# Fitting a helical minibinder to a YtkA-like domain

Exposed β-strands pose a mixed chemical problem: a binder has to cover nonpolar side chains without leaving nearby backbone groups cut off from hydrogen-bond partners. This site, on a YtkA-like domain-containing protein from the Rhizobium/Agrobacterium group, combined such strands with loops carrying polar and acidic residues. All structures and binding effects described here were predicted by computation, and none was measured.

Target sequence: MNRTLSSGRAVLLLGLLAMNPVSAGAAAQDYEFTLLKSDIRQSRNAMVELRMTDRRSGAPVSDAIIFNTALDMAPDGMPDMGAAIEPVGSSEPGVYHFKADLSMAGGWRLRIGVMIQGEPEPVERDLILKVSP

Starting 74-residue minibinder: QSFDERIRYLYRLLLEQSISIENAIRNIKDEEALLEFIKRFLKIRVRDVGDITDELIDRVAREFIKEHRKELSQ

The two are predicted to dock like this:
Amino acid sequence: MNRTLSSGRAVLLLGLLAMNPVSAGAAAQDYEFTLLKSDIRQSRNAMVELRMTDRRSGAPVSDAIIFNTALDMAPDGMPDMGAAIEPVGSSEPGVYHFKADLSMAGGWRLRIGVMIQGEPEPVERDLILKVSP
Amino acid sequence: QSFDERIRYLYRLLLEQSISIENAIRNIKDEEALLEFIKRFLKIRVRDVGDITDELIDRVAREFIKEHRKELSQ
């Protein structure tokens, strides 16, 4: 009397395997993303500087590849108000520079996607800027 | 739209991140891992762009690594 066992277990096992993987948030916990200045004077050519650090060691993350960046005014309730931002060169390990059009004062959200060597998933972060007149 | 324009576009994407990509080239010793890291960067950047194939991405990544290793080796 073995008719009830073989089919049910296989289906359950396949279902559990199909639910993985979802762990992008875990990688973000291992890294610190810090704006060197989070309060920036209004400028069409603002310098935005980001430091990436491995939280466990305190070491700079010098080999990250930033695969996208975006700015919007979601902190001020205007998520459709965007601004130009582009990467620029930096020689300081773990520090990444951008030029940004921050010509409108207020609260800004910087959205960053990065690839870090040794991490299977990209790390994404939202950072808050305050732009002052 | 042309084949040459797509190659130039992919090269420009790599050059925009040249500091971080040069560090990856310098720090990642496993050649297969390095290639896959650079290819993954390109795939993410072009995921919404039609007409860019995995073959083209592989070709550009390999050529970029080759040229930059020659420059870094001094």

The binder's first two helices lay against the target's Ile65, Phe67 and Met115, flanked by target loops around Asp63 and from Ile116 to Pro122. Each step applied substitutions to the best design so far, and substituted residues always belonged to the binder.

## Step 1: Phe37Tyr/Ile44Phe

Phe37Tyr/Ile44Phe performed about as well as the starting design in silico and was not kept. On helix 2, Tyr37 preserved the phenylalanine's packing and added hydrogen bonds to the target backbone at Asp63, Met115 and Gln117. Phe44 extended the isoleucine's coverage of target Phe67 and Met115 to Pro122. Binder Phe41 lost touch with Met115, which may have offset these additions.

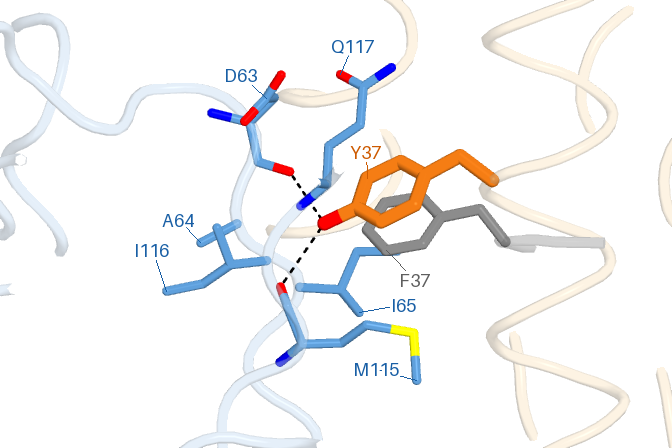
Phe37Tyr, with the old side chain gray, the new one orange, and target residues including Asp63, Met115 and Gln117 blue. Here and below, any dashes link polar atoms that lie close in one sampled model; the description keeps to bonds found in a majority of the models.

## Step 2: Phe41Met/Ile44Met

Phe41Met/Ile44Met underperformed the starting design in silico and was dropped. Both original residues had rested on the target's Phe67 and Met115, with Phe41 also covering Ile65. The variant could not be placed reliably. Trading a rigid ring for a flexible chain may have loosened the hydrophobic center of the interface.

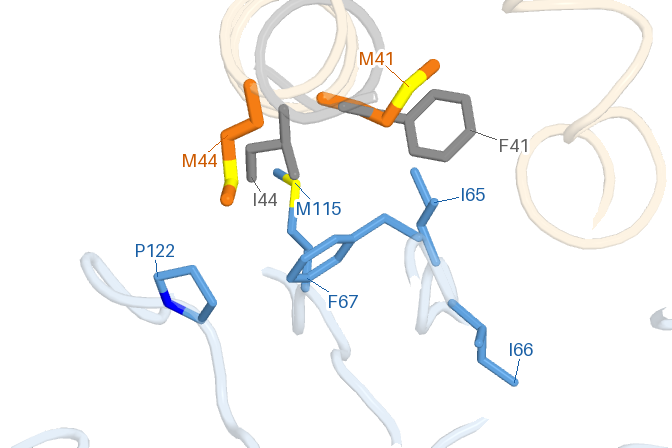
Phe41Met/Ile44Met near target Ile65, Phe67 and Met115.

## Step 3: Gln17Val/Ile19Val

With Gln17Val/Ile19Val, the binder outperformed the starting design in silico and became the best design so far. On helix 1, Gln17 had touched target Ile65 and Ile66 and hydrogen-bonded to the latter's backbone, whereas Val17 lay against Ile65 and Phe67. Position 19 shifted from target Gly89 and Ser90 to Pro87 and Val88.

Compact nonpolar side chains plausibly suited these strand surfaces, though neither valine was tested alone. Elsewhere, binder Arg47 gained a salt bridge to target Glu121, and binder Arg45 lost its hydrogen bond to the Phe67 backbone.

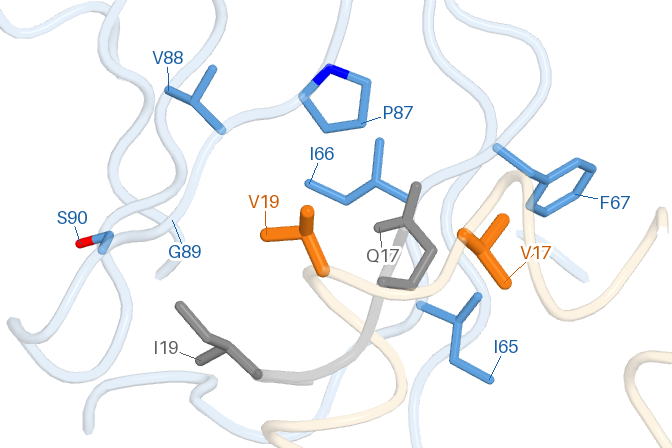
Gln17Val/Ile19Val beside target Ile65, Phe67, Pro87 and Val88.

## Step 4: Val17Ala/Arg40Lys

Val17Ala/Arg40Lys left computed performance essentially unchanged and was not adopted. Ala17 only grazed target Ile65 and Ile66, giving up the valine's fuller packing. Lys40, like the arginine, leaned on target Met115 and Pro120, and it added a hydrogen bond to the Glu119 backbone. The substitutions may have been individually mild or may have canceled out.

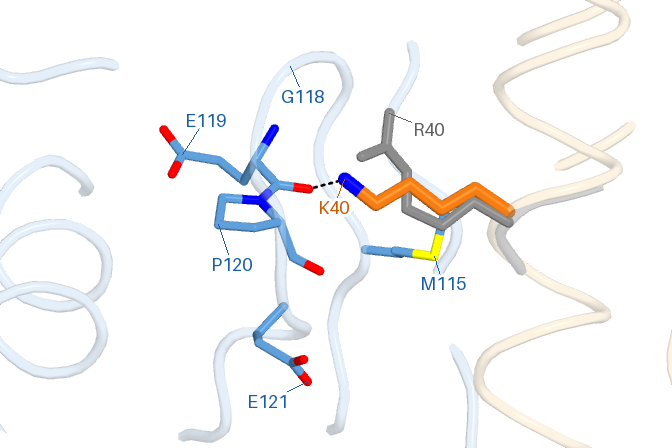
Arg40Lys beside target Met115, Glu119 and Pro120.

## Step 5: Phe37Leu/Arg47Lys

In silico, Phe37Leu/Arg47Lys underperformed the best design so far and was discarded. Leu37 still reached target Ile65, Met115 and Gln117 but no longer Ile116. In the loop after helix 2, Lys47 retained the positive charge without retaining the salt bridge to target Glu121. Either loss could have contributed.

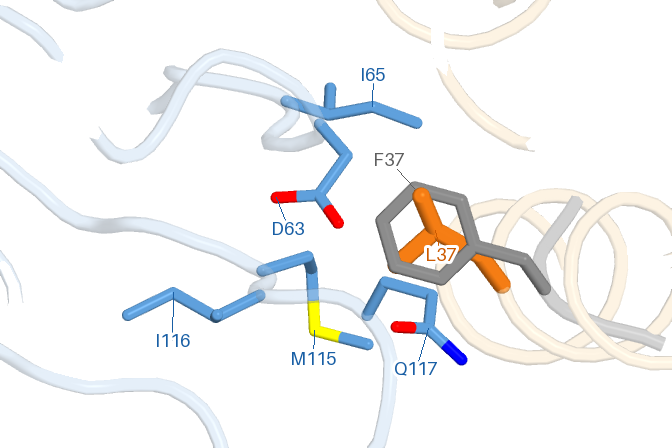
Phe37Leu among target Ile65, Met115, Ile116 and Gln117.

## Step 6: Val17Tyr/Arg40Tyr

Val17Tyr/Arg40Tyr underperformed by a wide margin in silico and was rejected. Val17 had fitted against target Ile65 and Phe67, and Arg40 against Met115 and Pro120. No dependable binding arrangement emerged for the variant, so crowding by the bulky rings was only a possible explanation.

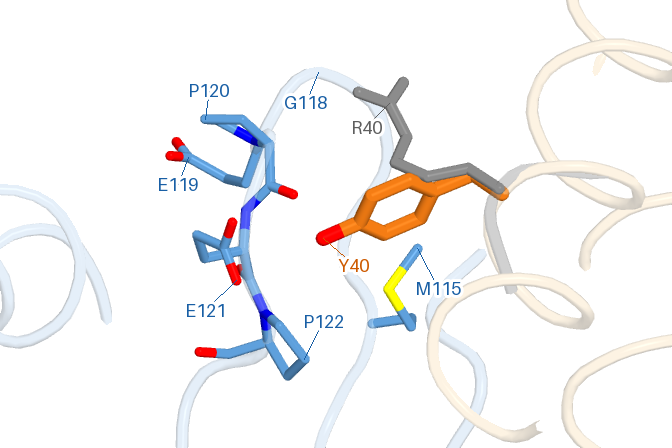
Arg40Tyr, with the variant overlaid on the earlier design's pose, near target Met115, Glu119 and Pro120.

## Step 7: Ile28His/Phe37Leu

The Ile28His/Phe37Leu variant underperformed in silico and was set aside. Loop residue Ile28 had rested on target Asp63 and Gln117, while histidine found no lasting partner. Leu37 picked up target Ala64 but lost Gln117. Both leucine variants had now fallen behind, suggesting that position 37 preferred a broad aromatic face, although each carried another substitution.

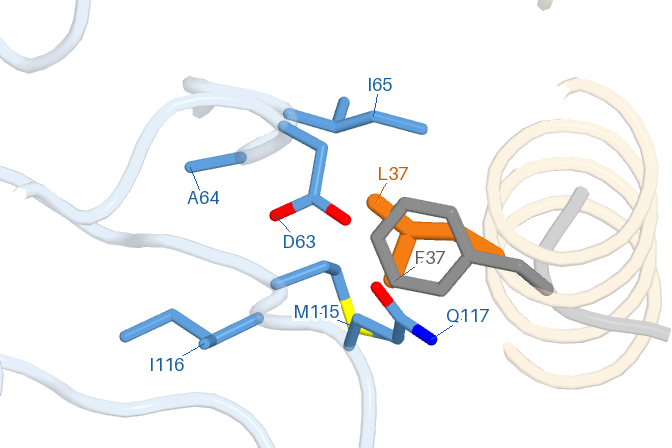
Phe37Leu with target Ala64, Ile65, Met115 and Gln117.

## Step 8: Ile28Thr/Glu31Pro

Ile28Thr/Glu31Pro roughly matched the best design so far in silico and did not replace it. Thr28 gave up the contacts with target Asp63 and Gln117, and position 31, early in helix 2, engaged the target as neither glutamate nor proline. The packing of Ile28 therefore appeared dispensable in this setting.

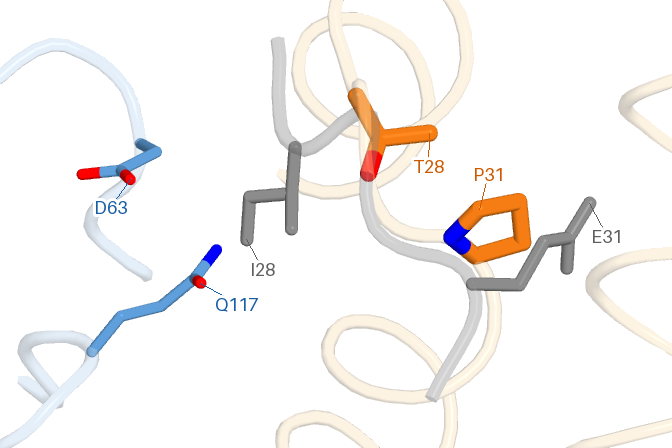
Ile28Thr/Glu31Pro shown with target Asp63 and Gln117.

## Step 9: Ile44Met/Glu63Lys

Ile44Met/Glu63Lys made little difference in silico and was not retained. Met44 added target Phe67 to the isoleucine's contacts with Met115 and Pro122. Binder position 63, on helix 3, had no stable target contact with either charge. Tolerance of methionine here pointed toward Phe41Met as the liability in step 2, though the backgrounds differed.

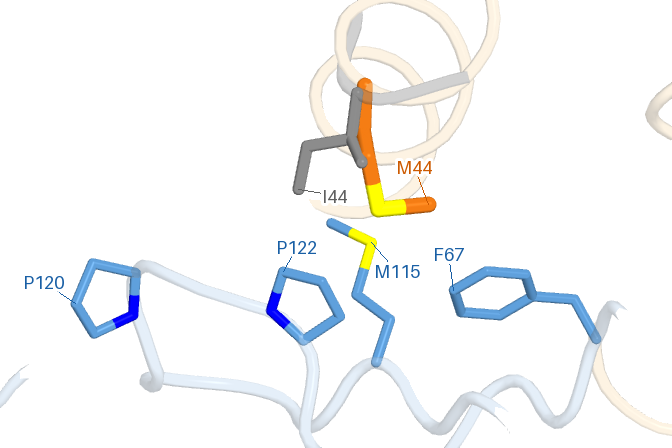
Ile44Met beside target Phe67, Met115 and Pro122.

## Step 10: Arg40Gln/Ile44Phe

Arg40Gln/Ile44Phe outperformed the best design so far in silico, and both substitutions were carried forward. Arg40 had lain against target Met115 and Pro120; Gln40 stayed on Met115 and hydrogen-bonded to the backbone of Glu119 and Pro120. Phe44 reached target Phe67 as well as Met115 and Pro122.

An amide can both donate and accept hydrogen bonds, and a ring covers more nonpolar surface than isoleucine. Together they may have outweighed the loss of the salt bridge between binder Arg47 and target Glu121.

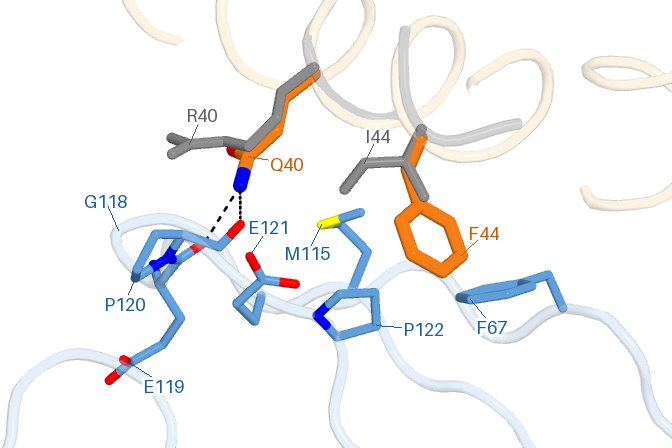
Arg40Gln/Ile44Phe with target Phe67, Met115, Glu119, Pro120 and Pro122.

## Step 11: Phe37Tyr/Arg45Met

Adding Phe37Tyr/Arg45Met gave a design that outperformed its parent in silico and took its place. Tyr37 kept the ring against target Ile65, Met115, Ile116 and Gln117 while adding hydrogen bonds to the backbone of Asp63, Met115 and Gln117. Met45 touched target Phe67 as arginine had, but without bringing a charge to the hydrophobic patch. Since Phe37Tyr belonged to a neutral pair in step 1, the gain may have depended on Met45 or on the intervening substitutions.

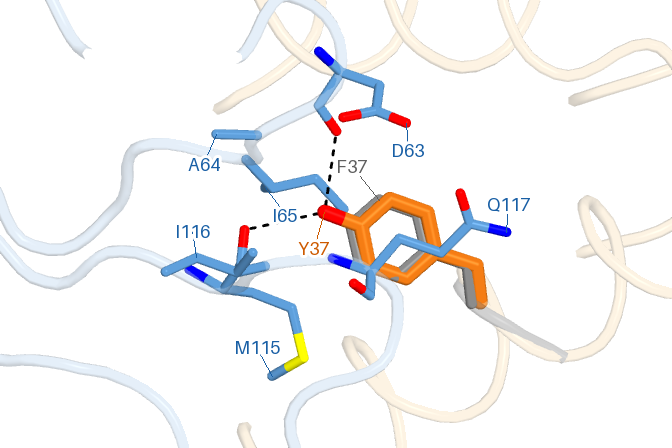
Phe37Tyr among target Asp63, Ile65, Met115 and Gln117.

## Step 12: Arg12Asp/His68Thr

Arg12Asp/His68Thr outperformed the step 11 design in silico and was kept. Neither position, on helices 1 and 3 respectively, made lasting contact with the target before or after. Binder Ser20 lost its contact with target Tyr96, and binder Asn27 lost a hydrogen bond to target Ser62. The contacts did not explain the improvement.

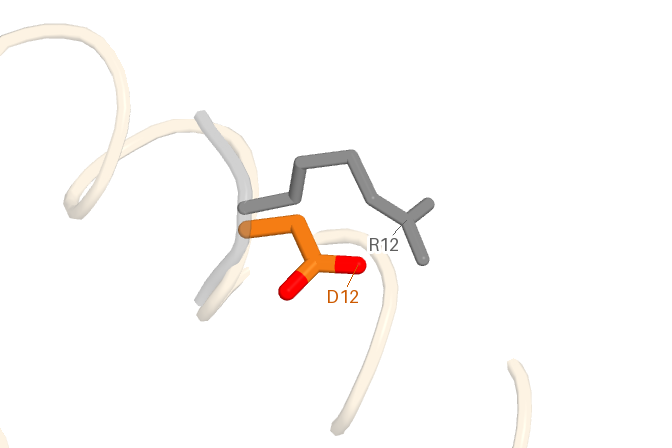
Arg12Asp, with no target residue near enough to be drawn.

## Step 13: Asn27Leu/Gln40Trp

Asn27Leu/Gln40Trp underperformed severely in silico and was dropped. Both amides had hydrogen-bonded to the target backbone, Asn27 at Ser62 and Gln40 at Glu119 and Pro120. The variant's placement was uncertain, but large, mostly nonpolar replacements would be expected to serve those polar groups poorly.

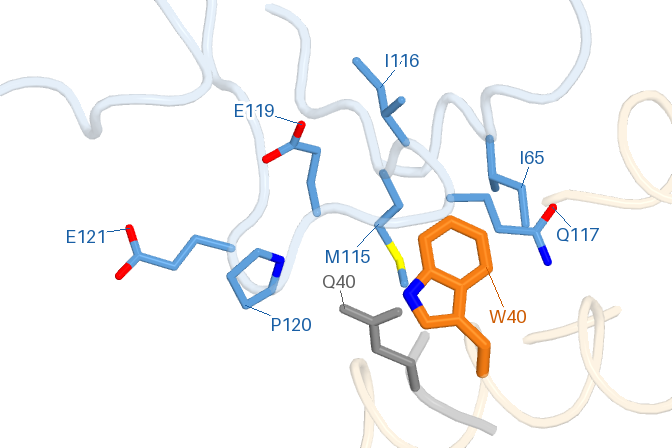
Gln40Trp near target Met115, Glu119 and Pro120.

## Step 14: Leu15Glu/Ser73Ala

Leu15Glu/Ser73Ala came out about level with the best design so far in silico and was not taken up. Position 15 on helix 1 and position 73 on helix 3 had no persistent target partners in either form. Binder Gln40 lost its hydrogen bond to the target's Pro120 backbone at no evident cost.

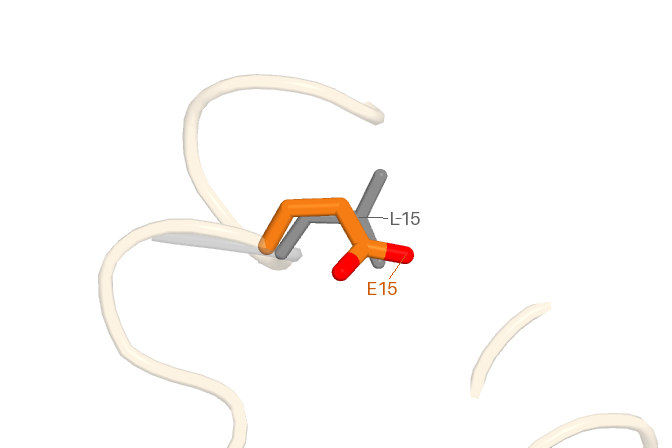
Leu15Glu, with no target residue close enough to show.

## Step 15: Val17Lys/Ile21Met

With Val17Lys/Ile21Met, the design greatly underperformed in silico and was rejected. Both original helix 1 residues had covered target Ile65, and Val17 also met Phe67. Modelling gave no trustworthy arrangement for the variant. Placing a charge on this nonpolar surface was a plausible cause, though Met21 could have contributed.

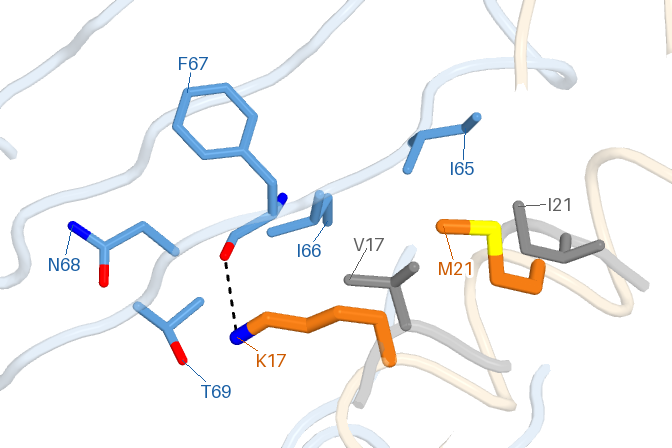
Val17Lys/Ile21Met near target Ile65, Ile66 and Phe67.

## Step 16: Glu16Phe/Ile28Tyr

Glu16Phe/Ile28Tyr underperformed heavily in silico and was not kept. Glu16 had only brushed target Pro87, whereas Phe16 settled on Phe67. Tyr28 maintained the packing against target Asp63 and Gln117 and hydrogen-bonded to both. However, binder Tyr37 lost a bond it had by then formed to the target's Ile65 backbone, and Gln40 lost its bond to target Pro120. The new rings may have gained their contacts by disturbing the existing fit.

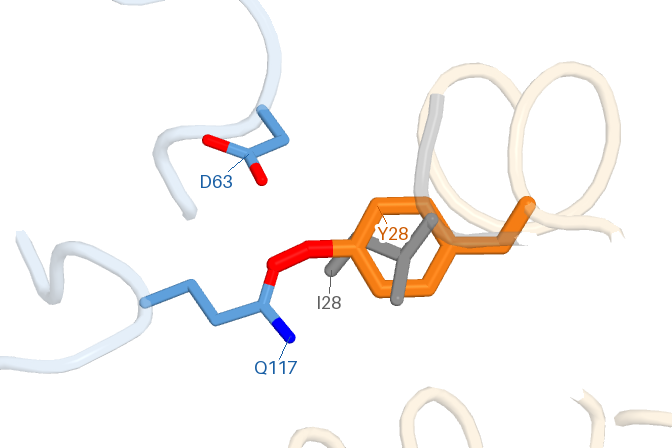
Ile28Tyr beside target Asp63 and Gln117.

## Step 17: Val17Asn/Tyr37Phe

In silico, Val17Asn/Tyr37Phe underperformed by a large margin and was discarded. Polar Asn17 merely skimmed target Ile66 and Phe67, where valine had covered Ile65 and Phe67. Phe37 preserved the ring's packing but lost all of the tyrosine's hydrogen bonds to the target backbone. The costs of lost packing and lost bonding could not be separated.

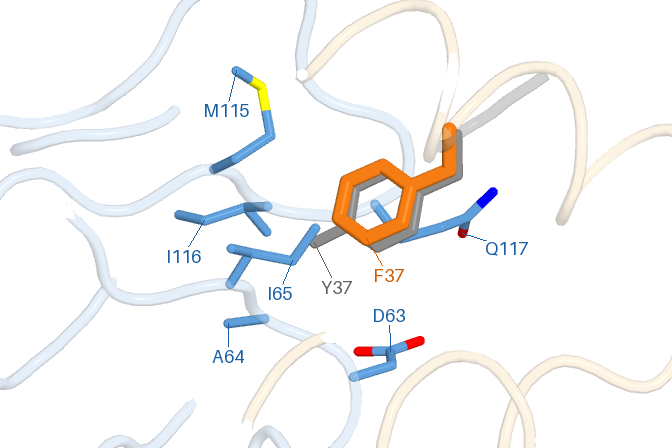
Tyr37Phe among target Asp63, Ile65, Met115 and Gln117.

## Step 18: Phe3Tyr/Phe44Tyr

Phe3Tyr/Phe44Tyr was on a par with the best design so far in silico, so that design stayed. Position 3 on helix 1 remained unengaged, and Tyr44 covered target Phe67, Met115 and Pro122 just as phenylalanine had. The added hydroxyl groups seemed to be tolerated without benefit.

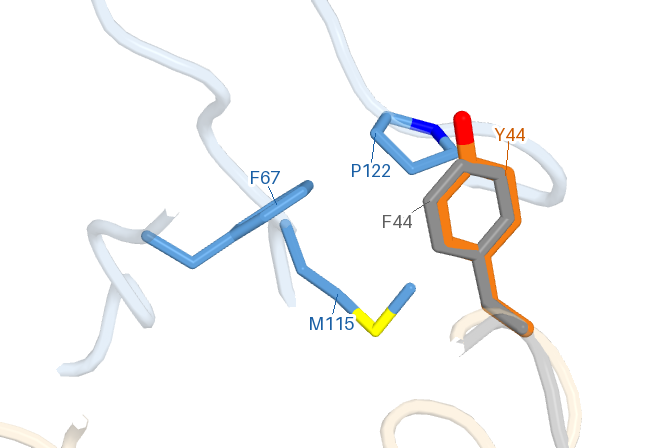
Phe44Tyr beside target Phe67, Met115 and Pro122.

## Step 19: Gln40Phe/Phe44Ile

The Gln40Phe/Phe44Ile variant underperformed sharply in silico and was rejected. Phe40 lay on target Met115 and Pro120 but lacked the glutamine's bonds to the loop backbone, and Ile44 fell short of target Phe67. The salt bridge from binder Arg47 to target Glu121 returned without rescuing the design, consistent with the interpretation of step 10.

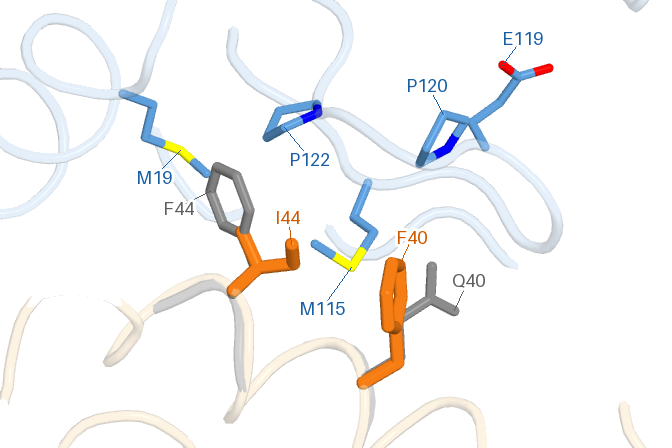
Gln40Phe/Phe44Ile, with the old binder overlaid on the new pose, near target Met115, Glu119, Pro120 and Pro122.

## The resulting design

The step 12 design was the best overall and far outperformed the start in silico, with a confidently predicted interface. It carried Arg12Asp/Gln17Val/Ile19Val/Phe37Tyr/Arg40Gln/Ile44Phe/Arg45Met/His68Thr.

Final sequence: QSFDERIRYLYDLLLEVSVSIENAIRNIKDEEALLEYIKQFLKFMVRDVGDITDELIDRVAREFIKETRKELSQ

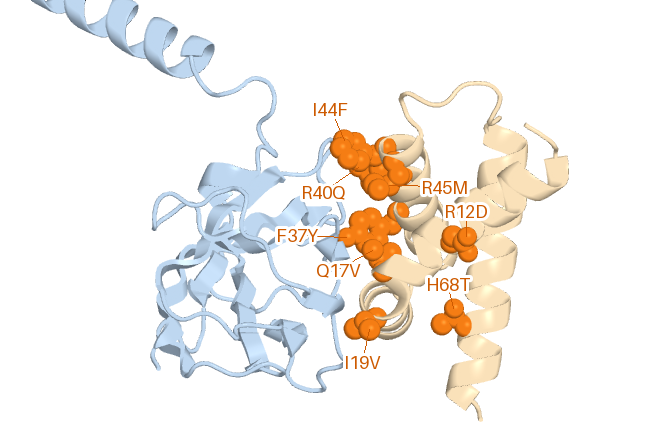
The final complex, with the target pale blue, the binder pale orange and side chains that differ from the start as orange spheres.

## What the predictions favored

The predictions favored nonpolar cover over the target's Ile65, Phe67 and Met115, supplied by binder Val17 and Ile21 on helix 1 and Phe41, Phe44 and Met45 on helix 2. Binder Val19 extended this cover to target Pro87 and Val88. Position 17 did best when small and nonpolar, while position 44 accepted either phenylalanine or tyrosine.

Around that patch, they favored neutral side chains that hydrogen-bonded to the target backbone. Binder Tyr37 combined aromatic packing with bonds to target Asp63, Ile65, Met115 and Gln117. Binder Gln40 reached target Glu119 and Pro120, and binder Asn27 reached target Ser62.

Because substitutions came in pairs, the warnings were inferences. The predictions argued most consistently against aromatic residues at binder position 40, leucine at 37, and bulky, charged or polar replacements for Val17, and more tentatively against methionine at 41 and rings at 28. They favored keeping the hydrophobic cover and its surrounding backbone hydrogen bonds together over simply adding contacts.